Biochemist: The site has a phenylalanine on a target loop, with several binder side chains gathered around it. The target is the low molecular weight protein-tyrosine-phosphatase YwlE from Peptoniphilus, and the binder is a helical minibinder of 93 residues.

The target sequence is MKVLYICTGNTCRSPMAKLLAEVEADKKGIALSARSRGMAAHEGDALSMGALKVLAEEGIDGSFHRAKTVTDEDIEWADVIYAMTHTMAENLKRGWPQAADKIRPFAEIDIVDPFGGSLEIYRRAKDRIKETIEENMKGEAE

The starting design is SRELEEARRMVEEARSPEDAEKALEQIEKVGKKMLKKLQNNPNADPDDIEFAKEILRFVRYYKKMPRKIPTRLFFRAALQRTYSYLKKLIERN

Structural biologist: That residue is the target's Phe115. Binder helices 3 and 4 meet its loop and another running from Met39 to Asp45. All the structures and binding outcomes here are computed predictions rather than measurements.

Biochemist: Binder Phe51, on helix 3, rests against the target's Phe115 and Gly116. Is binding gained or reduced with Phe51 to Asn?

Structural biologist: Greatly reduced, in the prediction. The variant has no reliable placement on the target, so I can't describe new contacts. A small polar amide is probably a poor substitute for a nonpolar ring beside Phe115.

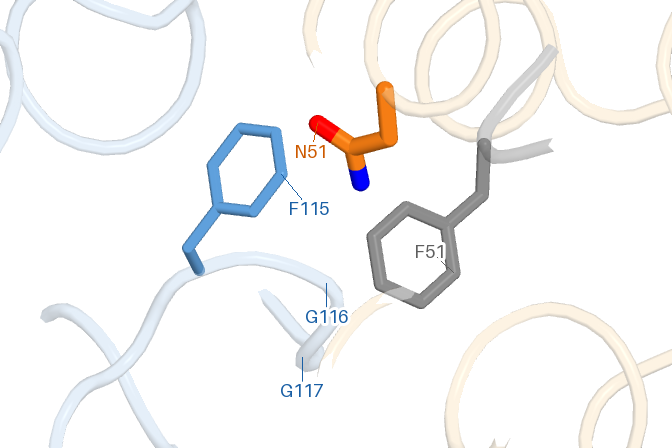
Binder Phe51 to Asn, with the old side chain in gray, the new one in orange, and target Phe115, Gly116 and Gly117 in blue. Dashes in these pictures mark polar contacts in a single prediction; the description keeps to bonds found in a majority of the models.

Biochemist: On helix 4, binder Tyr85 hydrogen-bonds to target Asp113 and lies against both it and Phe115. What happens to binding in the Tyr85 to Arg variant?

Structural biologist: It is predicted to fall sharply, and no dependable pose emerges. Arginine could in principle pair with aspartate, but it presumably can't reproduce the fit of a rigid ring tipped with a hydroxyl.

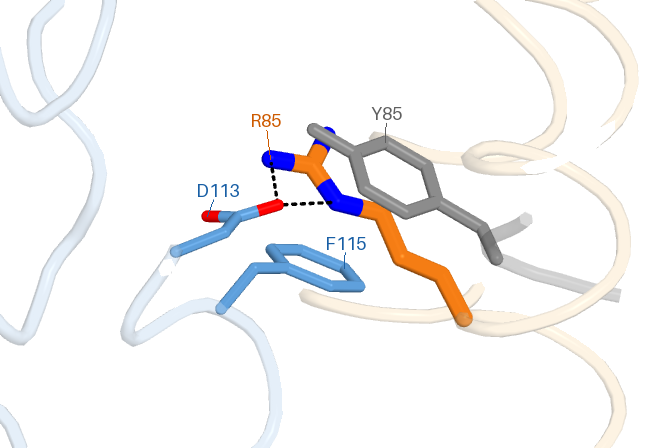
Binder Tyr85 to Arg, with target Asp113 and Phe115.

Biochemist: Take binder Phe51 to His, again beside target Phe115 and Gly116. Which binds more tightly, this variant or the starting design?

Structural biologist: The starting design, by a wide predicted margin. The variant's position is uncertain. Histidine keeps a ring, but one that may be too polar for this patch.

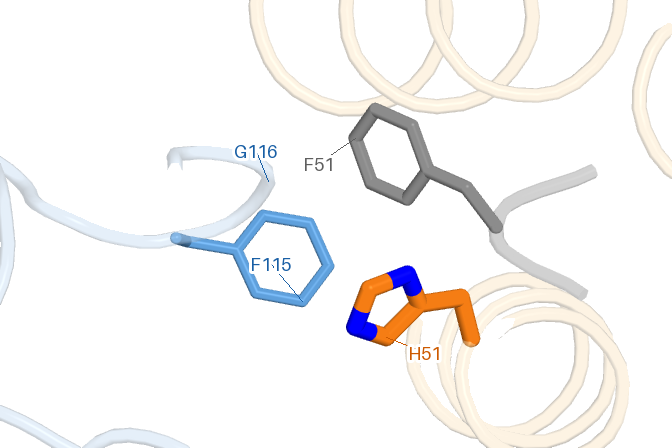
Binder Phe51 to His, with target Phe115 and Gly116.

Biochemist: Binder Tyr62, on helix 3, touches target Ala40 and hydrogen-bonds to its backbone. Leu73, on helix 4, meets target Met39, Asn91, Gly95 and Trp96. Would Tyr62 to Leu with Leu73 to Phe bind better or worse than the best design so far?

Structural biologist: Far worse, as modelled, with no trustworthy pose. Leucine can't make the tyrosine's hydrogen bond, and phenylalanine may crowd its neighbors. Either mutation could be responsible.

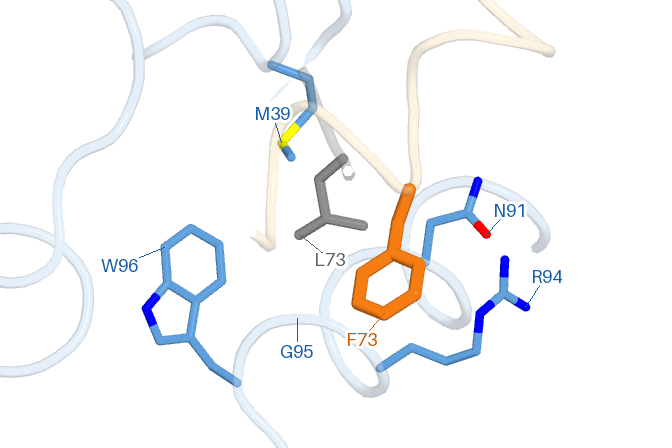
Binder Leu73 to Phe, with target Met39, Asn91, Arg94, Gly95 and Trp96.

Biochemist: Binder Phe58, on helix 3, contacts target His42 and Phe115. Would Phe58 to Asn, together with Tyr62 to Leu beside target Ala40, disrupt binding?

Structural biologist: Yes, predicted binding is severely disrupted, and the binder can't be placed with confidence. Removing both rings plausibly loosens its hold on both loops. Tyr62 to Leu is common to this pair and the previous one, but neither isolates it.

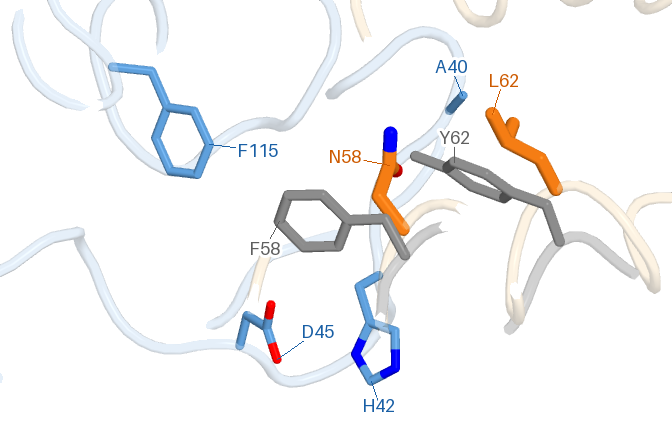
Binder Phe58 to Asn and Tyr62 to Leu, with target Ala40, His42, Asp45 and Phe115.

Biochemist: Binder Arg57, on helix 3, leans on target His42, hydrogen-bonds to it and forms a salt bridge with Asp45. Does Arg57 to Asp, plus Tyr85 to Met beside target Asp113 and Phe115, weaken or strengthen the association?

Structural biologist: It weakens the computed association greatly, leaving no credible pose. The new aspartate may repel Asp45, and methionine lacks the hydroxyl that reaches Asp113. I can't separate their effects.

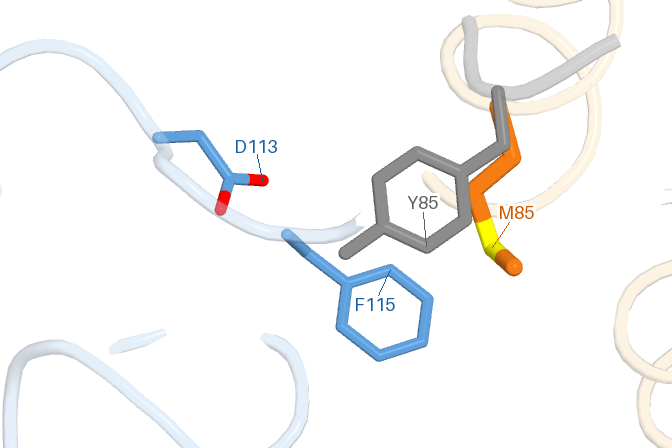
Binder Tyr85 to Met, with target Asp113 and Phe115.

Biochemist: Is binding gained or reduced with binder Phe51 to Ile, at the contact with target Phe115 and Gly116?

Structural biologist: Much reduced, the prediction says, again without a settled pose. Being nonpolar is apparently not enough. Isoleucine branches close to the backbone and may have the wrong shape for this contact.

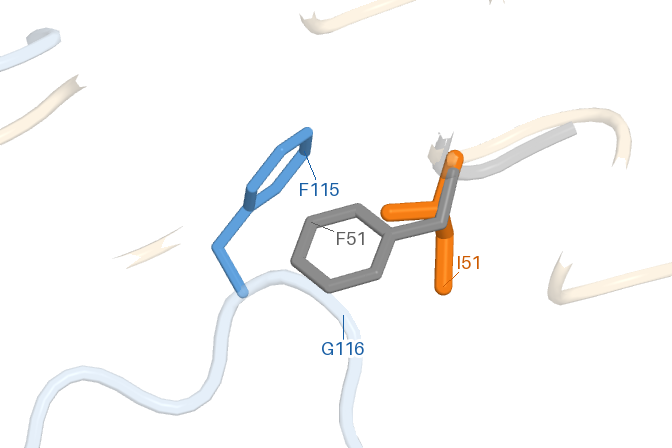
Binder Phe51 to Ile, laid onto the earlier design's pose, with target Phe115 and Gly116.

Biochemist: Binder Gln26, on helix 2, makes no consistent contact with the target. What happens to binding with Gln26 to Leu?

Structural biologist: It is predicted to go up, so this becomes the best design so far and Leu26 is carried forward. The leucine has no regular target partner either, so contacts don't explain the gain. It might stabilize the binder's own fold.

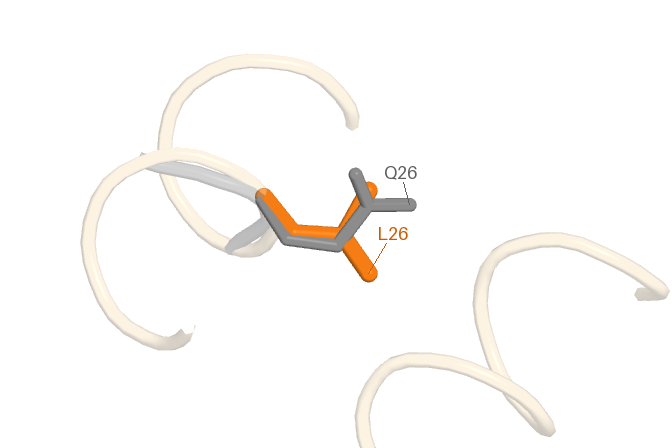
Binder Gln26 to Leu, with no target residue close enough to be drawn.

Biochemist: Now add Phe58 to Leu and Pro66 to Val, both on binder helix 3. Phe58 touches target His42 and Phe115, while Pro66 has no lasting target contact. Which binds more tightly, this variant or the best design so far?

Structural biologist: The variant is expected to, and both mutations are kept alongside Leu26. Leu58 touches His42 but not Phe115, and Val66 stays out of the interface. Leucine may fit more comfortably, or replacing proline may steady the helix, but neither can be credited alone.

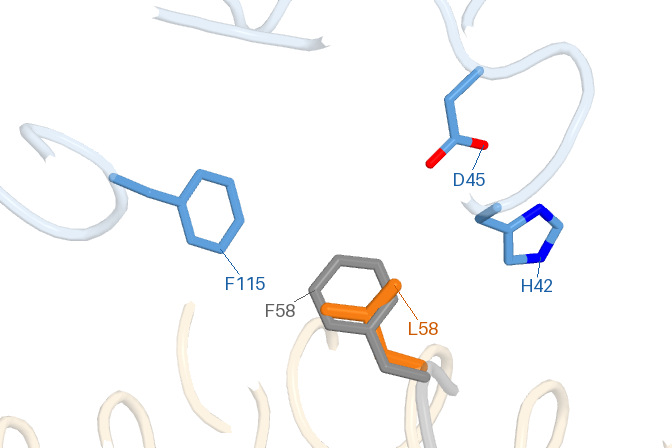
Binder Phe58 to Leu, with target His42, Asp45 and Phe115.

Biochemist: In that design, Tyr61 on helix 3 lies against target His42 and hydrogen-bonds to the Glu43 backbone. Would Tyr61 to Asn bind better or worse?

Structural biologist: Much worse, by prediction. Asn61 touches His42 and hydrogen-bonds to it, but the Glu43 bond is gone, and binder Leu58 trades His42 for target Phe115. The new bond apparently can't make up for the tyrosine's reach and broad surface.

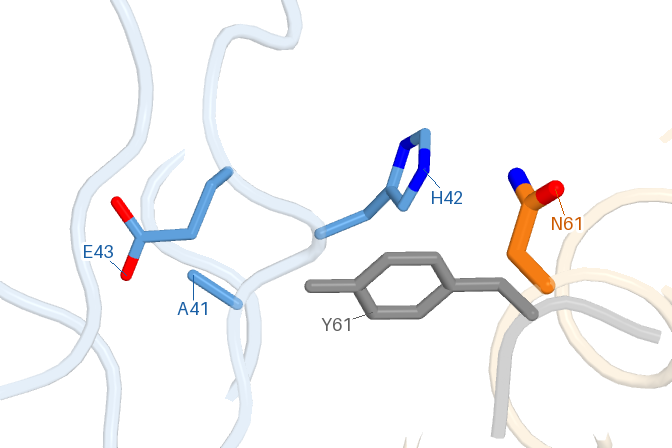
Binder Tyr61 to Asn, with target Ala41, His42 and Glu43.

Biochemist: Binder Phe51 still sits against target Phe115 and Gly116. Would Phe51 to Leu disrupt binding?

Structural biologist: No, predicted binding looks about the same, and with no gain Phe51 stays. Leu51 keeps Phe115 but loses Gly116, and binder Tyr85 no longer presses against target Asp113. Leucine may reach Phe115 better than isoleucine does, though this variant also carries three mutations that the isoleucine one lacks.

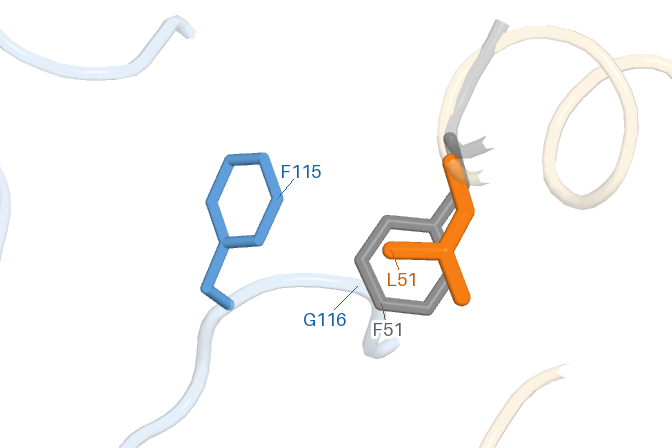
Binder Phe51 to Leu, with target Phe115 and Gly116.

Biochemist: On binder helix 4, Ala78 only grazes target Ala40, while Tyr85 engages Asp113 and Phe115. Does Ala78 to Leu with Tyr85 to Ile weaken or strengthen the association?

Structural biologist: It weakens it greatly in the model, and the binder shifts. Leu78 meets Ala40, while Ile85 keeps Phe115 but loses Asp113. Binder Tyr61 gains a hydrogen bond to the target's Ala41 backbone, and binder Phe74 picks up Met39 and Leu92. However, binder Leu58 leaves His42, and binder Leu73 leaves Asn91 and Trp96. Added bulk at 78, the missing tyrosine or both could be the cause.

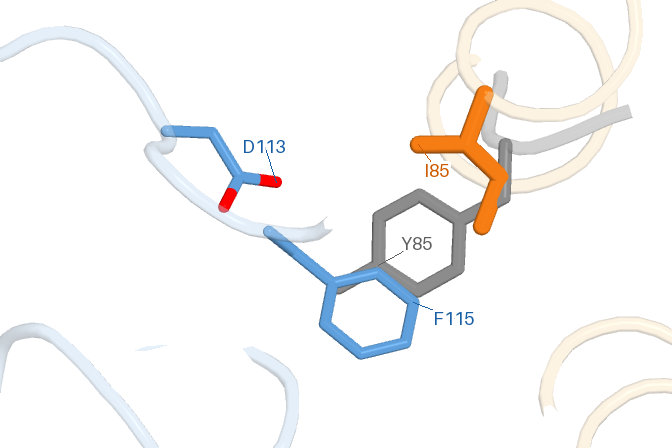
Binder Tyr85 to Ile, with target Asp113 and Phe115.

Biochemist: In the best design so far, Phe74 on helix 4 contacts target Ala40 and Thr69. Is binding gained or reduced with Phe74 to Thr?

Structural biologist: Reduced, as computed. Thr74 still touches Ala40 but loses Thr69, probably because it is too short to span both.

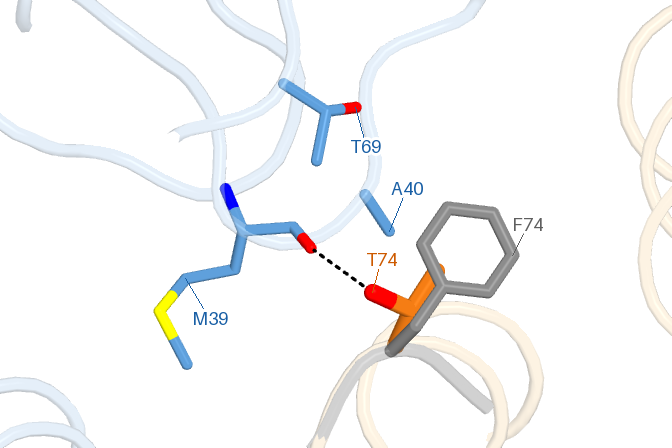
Binder Phe74 to Thr, with target Met39, Ala40 and Thr69.

Biochemist: Binder Arg92, near the end of helix 4, hydrogen-bonds to the backbone of target Gly116. What happens to binding with Arg92 to Ile?

Structural biologist: It is expected to go down. Ile92 makes no persistent target contact, and its side chain can't donate a hydrogen bond, which likely accounts for the loss.

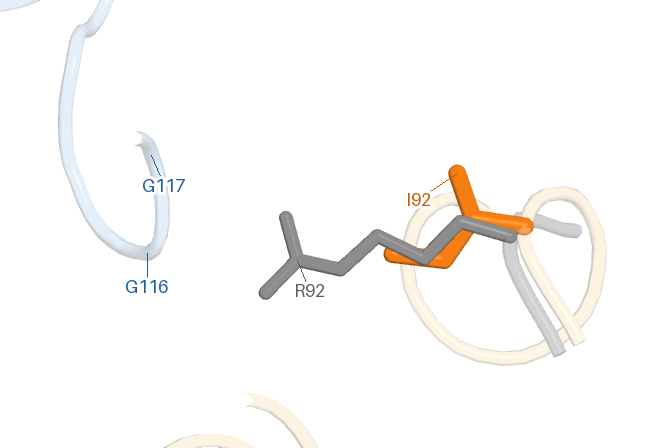
Binder Arg92 to Ile, with target Gly116 and Gly117.

Biochemist: Binder Arg81, on helix 4, rests on target Thr8. Which binds more tightly, the Arg81 to Lys variant or the best design so far?

Structural biologist: The best design so far, according to the prediction. Lys81 also touches Thr8, so the contacts don't explain the drop. Since the charge is kept, the shape of arginine's broad, flat tip may matter.

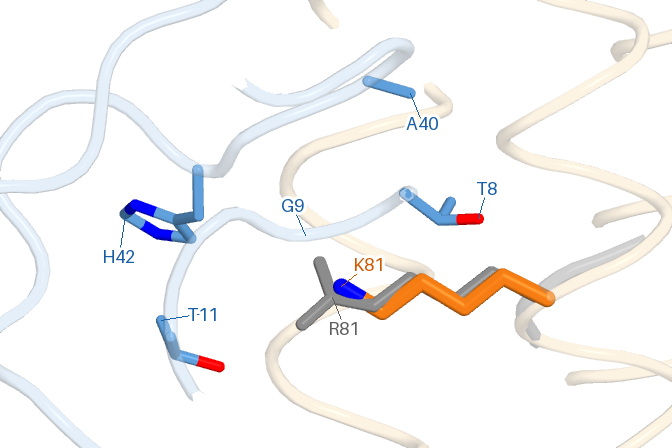
Binder Arg81 to Lys, with target Thr8, Gly9, Thr11, Ala40 and His42.

Biochemist: Binder Arg92 to Tyr also changes the side chain bonded to the target's Gly116 backbone. Would that variant bind better or worse than the best design so far?

Structural biologist: Worse, as modelled. Tyr92 finds no stable partner on the target. Its hydroxyl can donate a hydrogen bond, but the rigid ring probably can't place it where flexible arginine reaches.

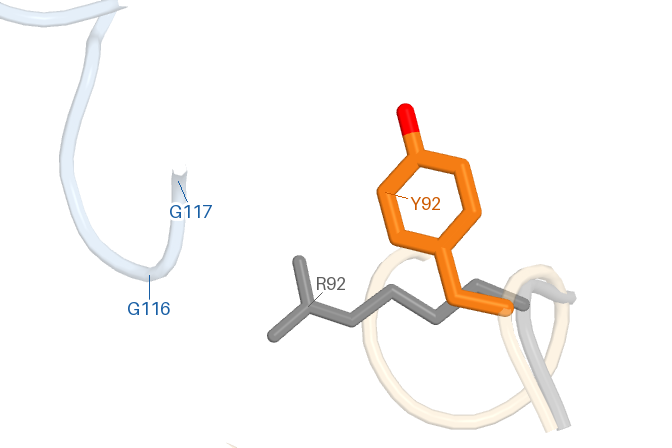
Binder Arg92 to Tyr, with target Gly116 and Gly117.

Biochemist: Which design comes out best overall?

Structural biologist: The one carrying Gln26 to Leu, Phe58 to Leu and Pro66 to Val. Its predicted binding is far better than the starting design's, and its interface is modelled with confidence.

Its sequence is SRELEEARRMVEEARSPEDAEKALELIEKVGKKMLKKLQNNPNADPDDIEFAKEILRLVRYYKKMVRKIPTRLFFRAALQRTYSYLKKLIERN

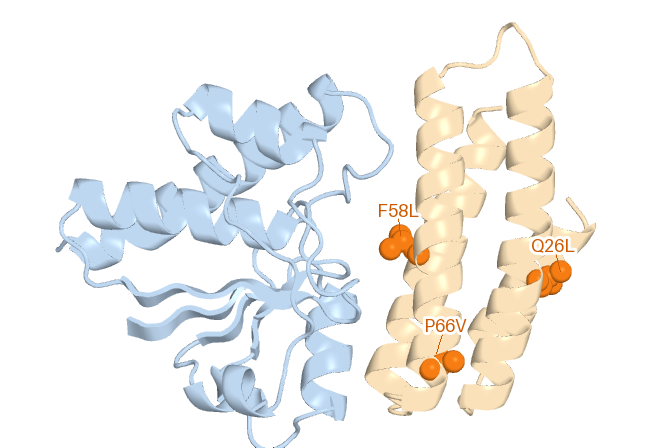
The whole final complex, with the target in pale blue, the binder in pale orange, and side chains that differ from the start as orange spheres.

Biochemist: So what does this target want from a binder?

Structural biologist: The predictions favor nonpolar cover for its loops, supported by well-placed hydrogen bonds. Around target Phe115, that means phenylalanine or leucine at binder position 51, Tyr85 reaching target Asp113, and Arg92 reaching the Gly116 backbone. Around target Ala40 and His42, they favor the binder's large rings at Tyr61 and Phe74, with leucine sufficient at 58. Beside target Thr8, they prefer Arg81 to lysine.

Binder Arg57, Tyr62, Leu73 and the small Ala78 look worth keeping, though that evidence comes from paired mutations. Binder Glu54 and Lys88 also contact the Phe115 loop, but no variant tests them.

The predictions argue against asparagine, histidine or isoleucine at 51, shrinking the rings at 61 and 74, replacing Tyr85 or Arg92, and possibly facing target Asp45 with an acid. Both gains include a mutation outside the interface, so they favor preserving these contacts while exploring the helices that support them.